Engineer: The site on the ribonuclease VapC mixes greasy helical surface with charged side chains and an arginine-bearing loop. How does a small helical binder cover the first while satisfying the rest?

The target sequence is: MRVLVDTSVWSLALRRKHDVESQAVKLLTEYIESGEQVFVIGIILQEILSGVTSIKLFNQLIDHLAAFPIIDLYENDFIEAARLRNTCKKQGIQIGTIDALIAAVCIKHDLPLLSLDEAFKAIANFLPLQLISADS

The starting minibinder is: SPVRDAAIGLATLAYLLYLELREVVREHGSTPHIDRTKEDLLDIGDALADILEAGAPEEYAEEVDDLRSDLEDALDDVNEIVAAAQ

Computed backbone of the complex, before any changes:
């Protein structure tokens, strides 16, 4: 199975609560331990690394994240993300530039998305974005 | 917020180290690698404590404190796995 996991899940991955966040983390753990292909993109990697000011911890984080394949982005990916954001605006849905990029990449690659960001549910109602259910 | 940005990365690293620890214990039992990985998790705890000492806003201080508690729980879980493997 191939899946893209965004920052909303990574940031809560250590959480021990019995709620939607905990179920998304259980799925992430299952994917990693099963040897499934867990993808990130460069902007997600940047979000995870930003703010870690210890050089030692920063380098350790890079080393561990290297286990996850990155989907390369090109000029057309950013153009399509902008197009997607404009399409959403016409439907009365405002989404951020990063969320639009994630959604456009997932649609292009037929890649399911694991995310706790509710904005993606609105996109999936009218665009072919596949969301992995973390609802409970 | 710089506090939230730090918490995101530190939480991710702690999670990945915790998974590594669990895998090593399951495959090999108690090894020096476990001790080094535990030290790395403690370093993350120190970084979180430093954020709190620097005067994090109340909203983010609670989030950082929750993460420290989750880290302690993860370490306890590993210790239980090690004990069960003996």
């Amino acid at each position: 199975m191939r899946v893209l996991v965004d920052t909303s899940v990574w940031s809560l991955a250590l959480r021990r609560k019995h709620d939607v966040e905990s179920q998304a983390v259980k799925l992430l753990t299952e994917y990693i331990e099963s040897g499934e292909q867990v993808f990130v993109i460069g902007i997600i990697l940047q979000e995870i690394l930003s703010g870690v000011t210890s050089i030692k911890l920063f380098n350790q984080l890079i080393d561990h994240l290297a286990a996850f394949p990155i989907i390369d982005l090109y000029e057309n990916d950013f153009i399509e993300a902008a197009r997607l954001r404009n399409t959403c605006k016409k439907q009365g849905i405002q989404i951020g530039t990063i969320d639009a990029l994630i959604a456009a990449v997932c649609i292009k690659h037929d890649l399911p998305l694991l995310s706790l960001d509710e904005a993606f549910k609105a996109i999936a109602n009218f665009l072919p974005l596949q969301l992995i259910s973390a609802d409970s | 917020s710089p506090v939230r940005d730090a918490a995101i990365g530190l939480a991710t690293l702690a999670y990945l180290l915790y998974l590594e620890l669990r895998e090593v214990v399951r495959e090999h039992g108690s090894t020096p690698h476990i001790d080094r990985t535990k030290e790395d998790l403690l370093d993350i705890g120190d970084a979180l404590a430093d954020i709190l000492e620097a005067g994090a806003p109340e909203e983010y201080a609670e989030e950082v404190d929750d993460l420290r508690s989750d880290l302690e729980d993860a370490l306890d879980d590993v210790n239980e796995i090690v004990a069960a493997a003996q």

Analyst: It begins with its first helix along the hydrophobic surface and the other two at the margins. Every structure and every shift in binding here is a computed prediction, unconfirmed by measurement.

Engineer: What does methionine in place of Ile44, on the binder's second helix, do?

Analyst: Predicted binding is reduced. Both side chains rest on target Leu57, but binder Leu67 loses target Leu14. Flexible methionine may support the bundle less well than branched isoleucine.

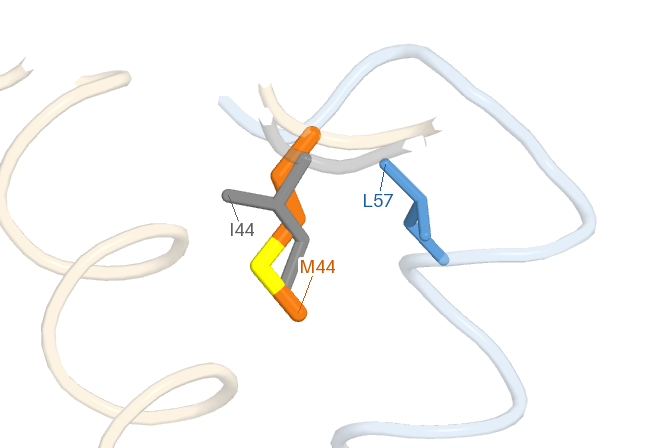
Methionine in place of Ile44 beside target Leu57, with old side chains gray, new ones orange and target residues blue. The close-ups each come from a single predicted structure, whose polar contacts are dashed; the text follows the consensus of the predictions, so the two can differ.

Engineer: And glutamine in place of Asn79, on the third helix?

Analyst: Predicted binding is essentially unchanged. Neither amide holds a steady contact with the target.

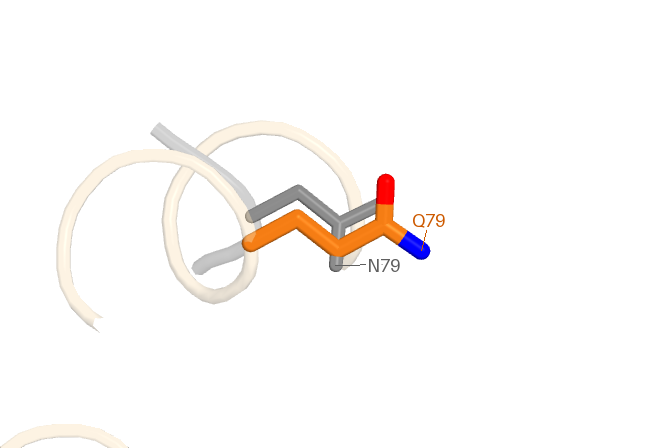
Glutamine in place of Asn79, with no target residue close enough to draw.

Engineer: What about aspartate in place of Ser30, in a binder loop?

Analyst: It is predicted to strengthen binding and becomes the current lead. The contacts don't explain this: neither residue steadily touches the target, and binder Ile8 even loses target Thr7.

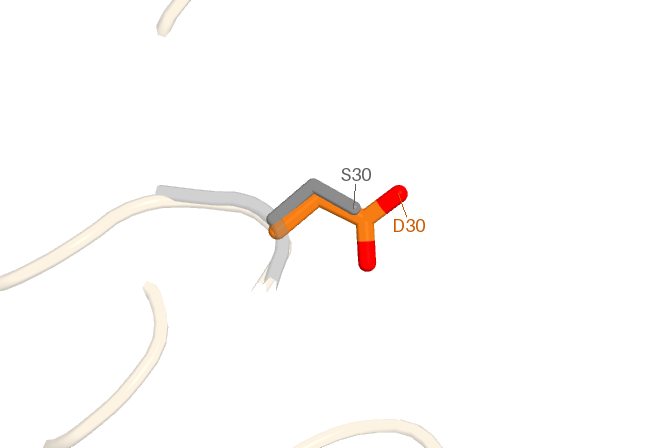
Aspartate in place of Ser30, with no target residue close enough to draw.

Engineer: Suppose the first helix takes glutamine in place of Ile8 and tyrosine in place of Leu16.

Analyst: Predicted binding is greatly reduced, and no reliable pose emerges. Ile8 lies against target Ser11, and Leu16 against target His64, Leu65 and Phe68. Lost hydrophobic surface or added bulk could be responsible.

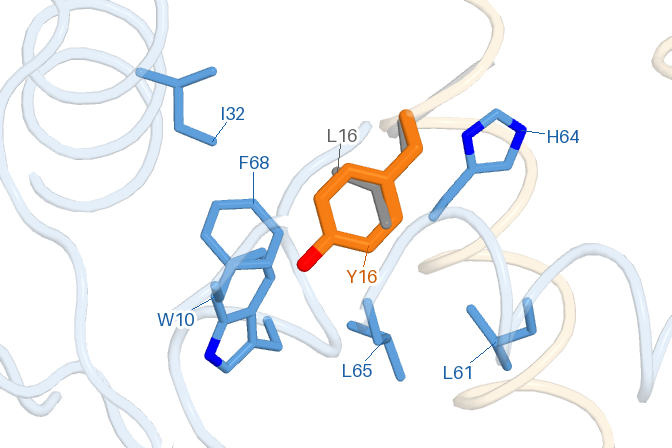
Tyrosine in place of Leu16, with target Trp10, Ile32, Leu61, His64, Leu65 and Phe68.

Engineer: Does glutamine in place of Asn79 behave differently in the current lead?

Analyst: Predicted binding is again about the same. The position stays off the target, though binder Ser69 gains a hydrogen bond to target Lys17.

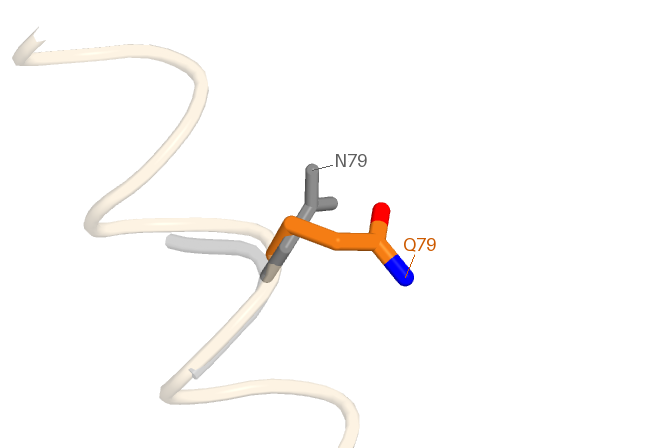
Glutamine in place of Asn79, with no target residue close enough to draw.

Engineer: How about leucine in place of Tyr15, glutamate in place of Leu16 and, on the third helix, tyrosine in place of Asp70?

Analyst: This variant is superior by the score, and all three changes carry forward. Leu15 touches target Trp10, Ala13 and Leu14, giving up tyrosine's reach to Leu28, Thr29 and Ile32. Glu16 keeps target His64 and Phe68 but not Leu65. Tyr70 has no steady contact, where aspartate paired with target Arg15.

The pose also shifts. Binder Arg26 and Glu39 form salt bridges with target Glu33 and Arg16, respectively, while binder Asp40 loses its bonds to target Lys56 and Gln60. The gain may come from this resettling, and no single change can claim it.

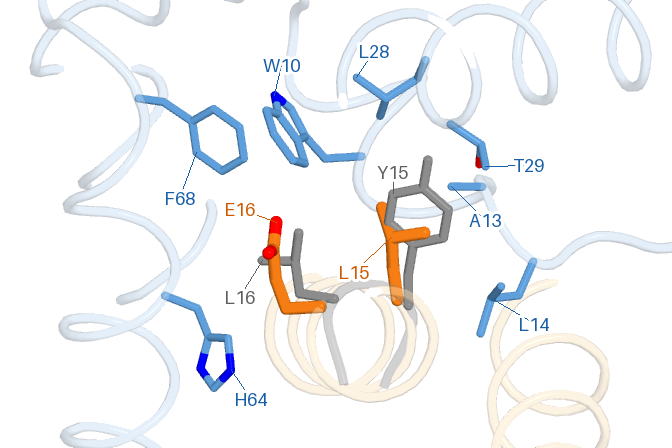
Leucine in place of Tyr15 and glutamate in place of Leu16, with target Trp10, Ala13, Leu14, Leu28, Thr29, His64 and Phe68.

Engineer: What comes of tyrosine in place of Ile8, phenylalanine in place of Tyr18 and phenylalanine in place of Leu75?

Analyst: Together they are predicted to weaken binding. Tyr8 adds target Glu47, Phe18 adds target Val25, and Phe75 keeps target Lys56 and Gln60, while binder Leu15 loses target Ala13. Touching more residues need not mean fitting better.

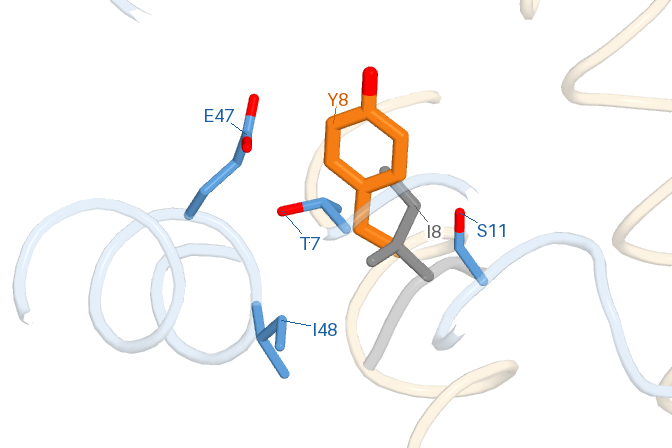
Tyrosine in place of Ile8, with target Thr7, Ser11, Glu47 and Ile48.

Engineer: And leucine in place of Ala6, early in the first helix?

Analyst: Predicted binding is about level. Leucine settles against target Gly51, which alanine only grazes, but to no evident benefit.

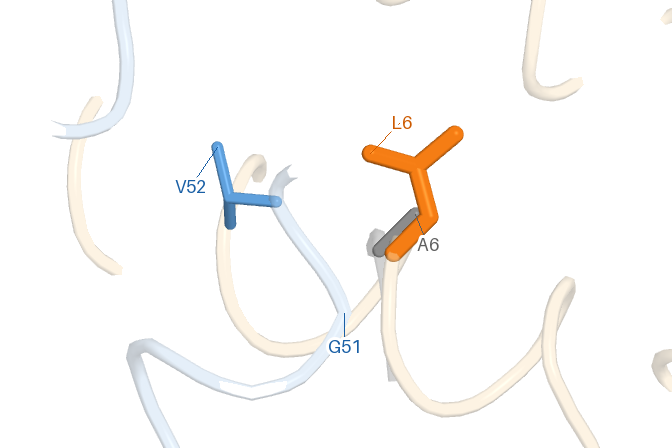
Leucine in place of Ala6, with target Gly51 and Val52.

Engineer: What about lysine in place of both Ala11 and Glu16?

Analyst: The pair is far inferior by the score. Lys11 spreads from target Ser11 onto Leu12 and Ala13, Lys16 keeps target His64 and Phe68, and binder Leu15 loses target Trp10. Crowding, or positive charge near the target's arginine loop, may be the cost.

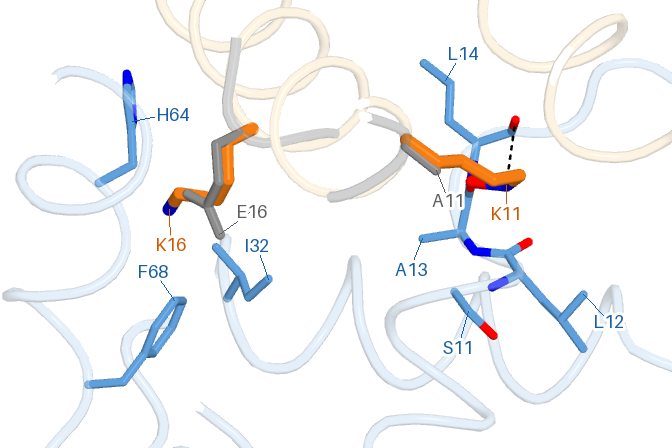
Lysine in place of Ala11 and Glu16, with target Ser11, Leu12, Ala13, Leu14, Ile32, His64 and Phe68.

Engineer: Take tryptophan in place of Leu15 and histidine in place of Arg22.

Analyst: Predicted binding is sharply reduced, with no dependable pose. Tryptophan may be too broad for the space by target Trp10, Ala13 and Leu14. Histidine, shorter and mostly neutral, is a poor substitute in arginine's salt bridge to target Glu33.

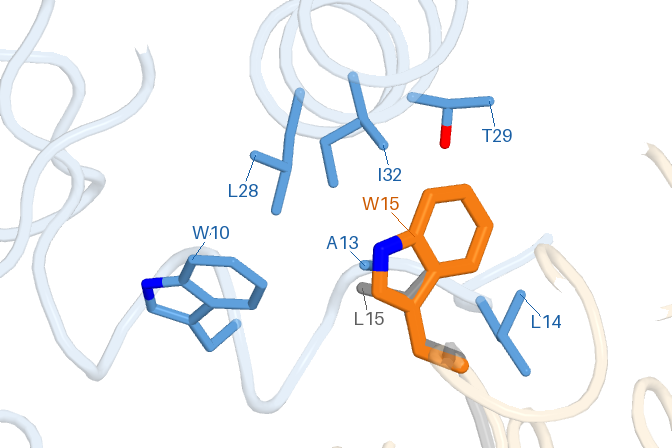
Tryptophan in place of Leu15, laid onto the lead's pose, with target Trp10, Ala13, Leu14, Leu28, Thr29 and Ile32.

Engineer: And glutamine in place of Ala6 with aspartate in place of Gly9?

Analyst: They are predicted to weaken binding greatly, and the pose is uncertain. Gly9 skims target Ile48, Val52 and Leu61, an awkward place to bury a charge. Since position 6 tolerates leucine, aspartate is the likelier cause, though it is not isolated.

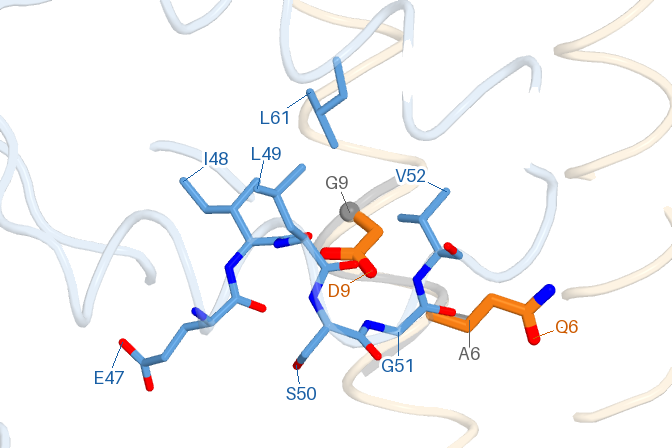
Aspartate in place of Gly9 and glutamine in place of Ala6, laid onto the lead's pose, with target residues Glu47 through Val52 and Leu61.

Engineer: How does valine in place of Thr12, with tyrosine in place of Leu15, fare?

Analyst: Predicted binding is improved, making this the current lead. Valine keeps threonine's contacts with target Trp10, Ile48 and Leu61, without a hydroxyl in that greasy patch. The restored tyrosine reaches target Leu28 and Ile32 again and hydrogen-bonds to Thr29, including its backbone. Either or both could supply the gain.

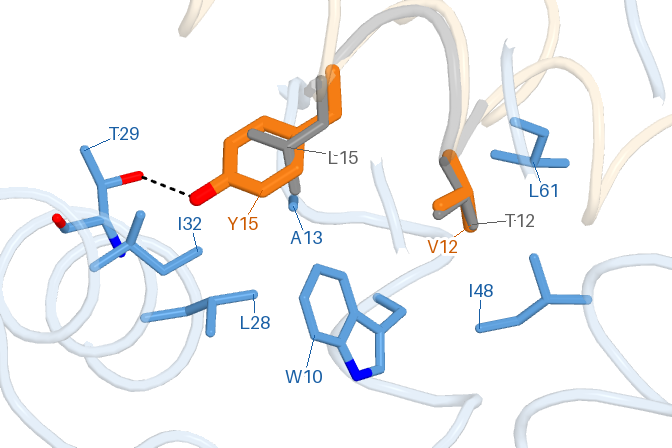
Tyrosine in place of Leu15 and valine in place of Thr12, with target Trp10, Ala13, Leu28, Thr29, Ile32, Ile48 and Leu61.

Engineer: On the second helix, what about methionine in place of both Leu41 and Leu42, plus isoleucine in place of Glu53?

Analyst: Predicted binding is effectively unchanged. Met41 still only brushes target Leu14, and Met42 keeps target Arg16 but loses Leu14. Ile53 trades a salt bridge with target Arg15 for packing against it and Leu12, while binder Asp46 loses its bridges to both arginines. New packing may offset the lost pairing.

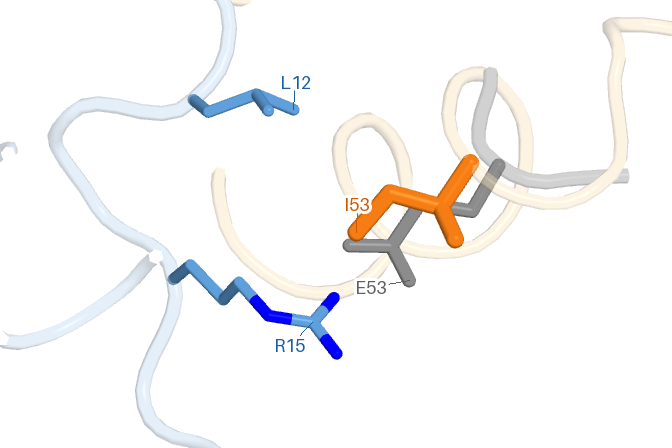
Isoleucine in place of Glu53, with target Leu12 and Arg15.

Engineer: And serine in place of Glu39, lysine in place of Leu41 and glutamate in place of Ala49?

Analyst: That variant is far inferior by the score and has no trustworthy pose. Serine cannot keep the salt bridge to target Arg16, lysine brings charge near target Leu14, and glutamate may crowd the spot where alanine meets target Arg15. Their effects can't be separated.

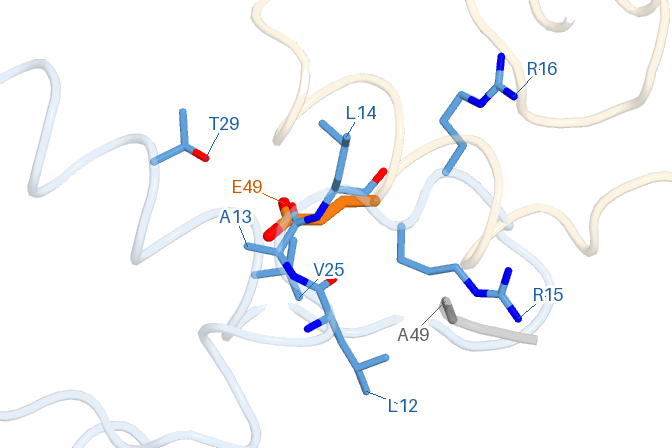
Glutamate in place of Ala49, laid onto the lead's pose, with target residues Leu12 through Arg16, Val25 and Thr29.

Engineer: What of aspartate in place of Glu39, glutamate in place of Leu42 and alanine in place of Leu75?

Analyst: Predicted binding is much reduced. The shorter Asp39 no longer reaches target Arg16, Glu42 gives up most of leucine's packing on target Leu14 and Arg16, and Ala75 loses its close fit to target Lys56 and Gln60. Binder Asp43 and Asp46 lose salt bridges too, suggesting a general loosening.

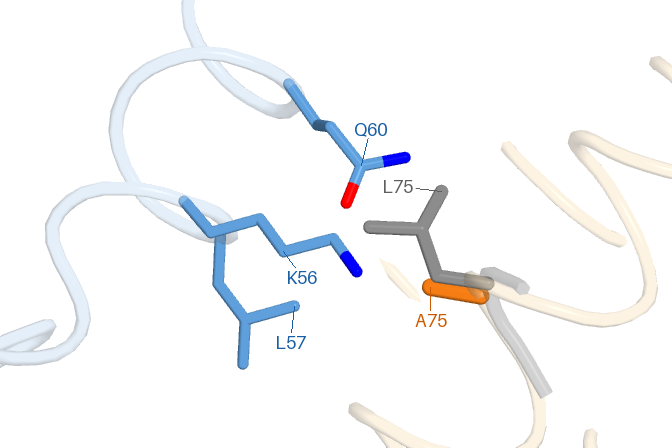
Alanine in place of Leu75, with target Lys56, Leu57 and Gln60.

Engineer: And serine in place of Leu52, on the second helix?

Analyst: Predicted binding stays much the same. Both residues only graze target Leu12. Binder Glu39 loses its bridge to target Arg16 here, so that pair alone seems dispensable.

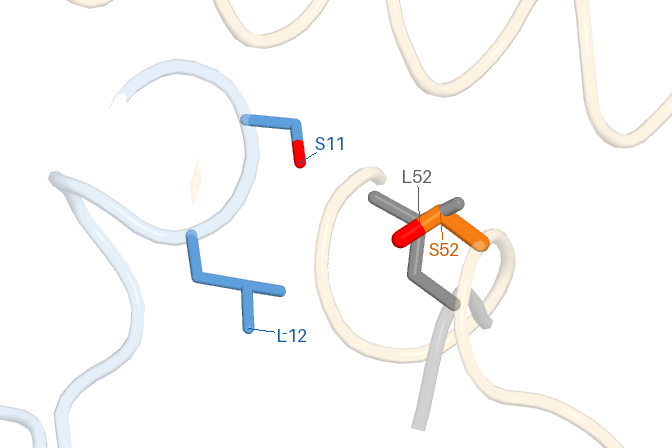
Serine in place of Leu52, with target Ser11 and Leu12.

Engineer: What about lysine in place of both Asp5 and Arg22?

Analyst: The variant is comparable by the score. Position 5 hardly meets target Gly51 with either charge, and Lys22 preserves the salt bridge to target Glu33.

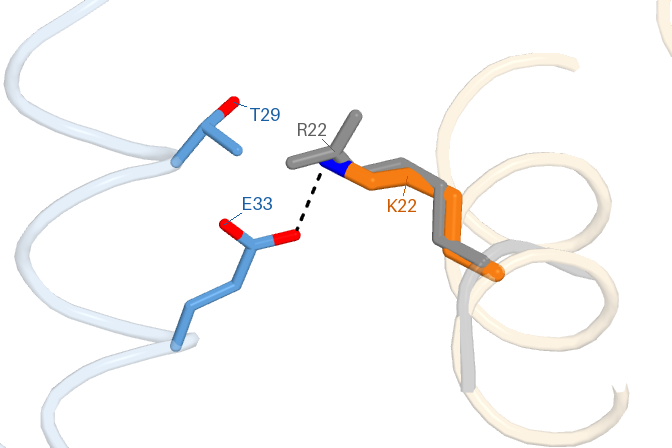
Lysine in place of Arg22, with target Thr29 and Glu33.

Engineer: Consider serine in place of Gly9, aspartate in place of Glu20 and asparagine in place of Asp46.

Analyst: These are predicted to weaken binding substantially. Ser9 gains hydrogen bonds to the target backbone at Ile48 and Gly51, and Asp20 keeps the bond to target His64. Neutral Asn46, however, loses the salt bridges to target Arg15 and Arg16, and binder Glu39 and Asp43 lose theirs. That broad loss may matter, as may crowding at position 9.

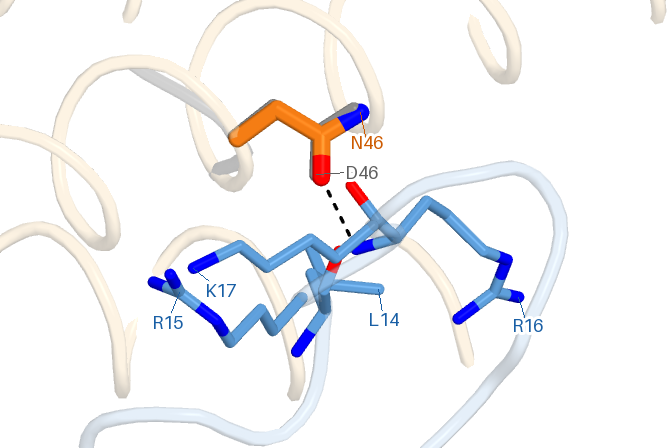
Asparagine in place of Asp46, with target Leu14, Arg15, Arg16 and Lys17.

Engineer: And aspartate in place of Glu20, glutamate in place of Asp43 and glutamine in place of Gly45?

Analyst: Predicted binding is heavily reduced, without a credible pose. The acids keep their charge but alter their reach toward target His64 and Arg16, and glutamine adds bulk where glycine skims target Leu14. Any of these could spoil the fit.

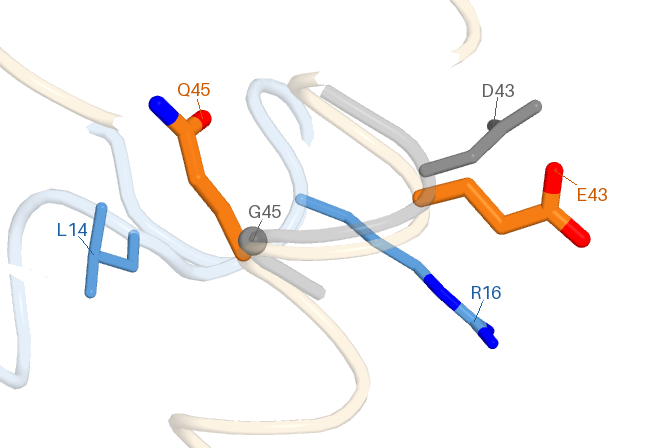
Glutamine in place of Gly45 and glutamate in place of Asp43, with target Leu14 and Arg16.

Engineer: Which design is best overall, then?

Analyst: The one with valine in place of Thr12, glutamate in place of Leu16, aspartate in place of Ser30 and tyrosine in place of Asp70. Its predicted binding is far better than the start's, and its interface is modelled with confidence.

Its sequence is: SPVRDAAIGLAVLAYELYLELREVVREHGDTPHIDRTKEDLLDIGDALADILEAGAPEEYAEEVDDLRSYLEDALDDVNEIVAAAQ

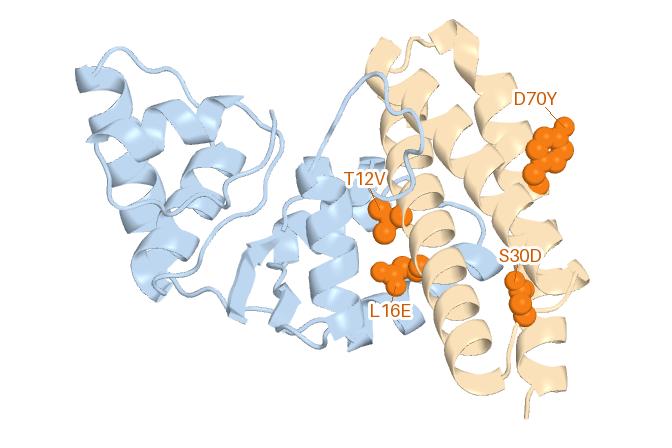
The final complex, with the target pale blue, the binder pale orange and side chains that differ from the start as orange spheres.

Engineer: So what does this target want from a binder?

Analyst: The predictions favor a first helix with aliphatic Ile8, Val12 and Leu13 against the target's Trp10, Ile48, Leu57 and Leu61 surface, and Tyr15 combining packing with hydrogen bonds to target Thr29. Binder Glu16 and Glu20 meet target His64, and a long positive side chain at 22 pairs with target Glu33.

They also favor an acidic second helix, with Glu39, Asp43, Asp46, Asp50 and Glu53 facing target Arg15 and Arg16, and Leu42 packing alongside. On the third helix, Leu75 and Asp76 hold target Lys56.

They argue against enlarging the binder's Gly9, Ala11 or Gly45, putting tryptophan at 15, shortening Glu20, or stripping away the arginine pairs broadly. Those warnings come from combined changes, so each is an inference.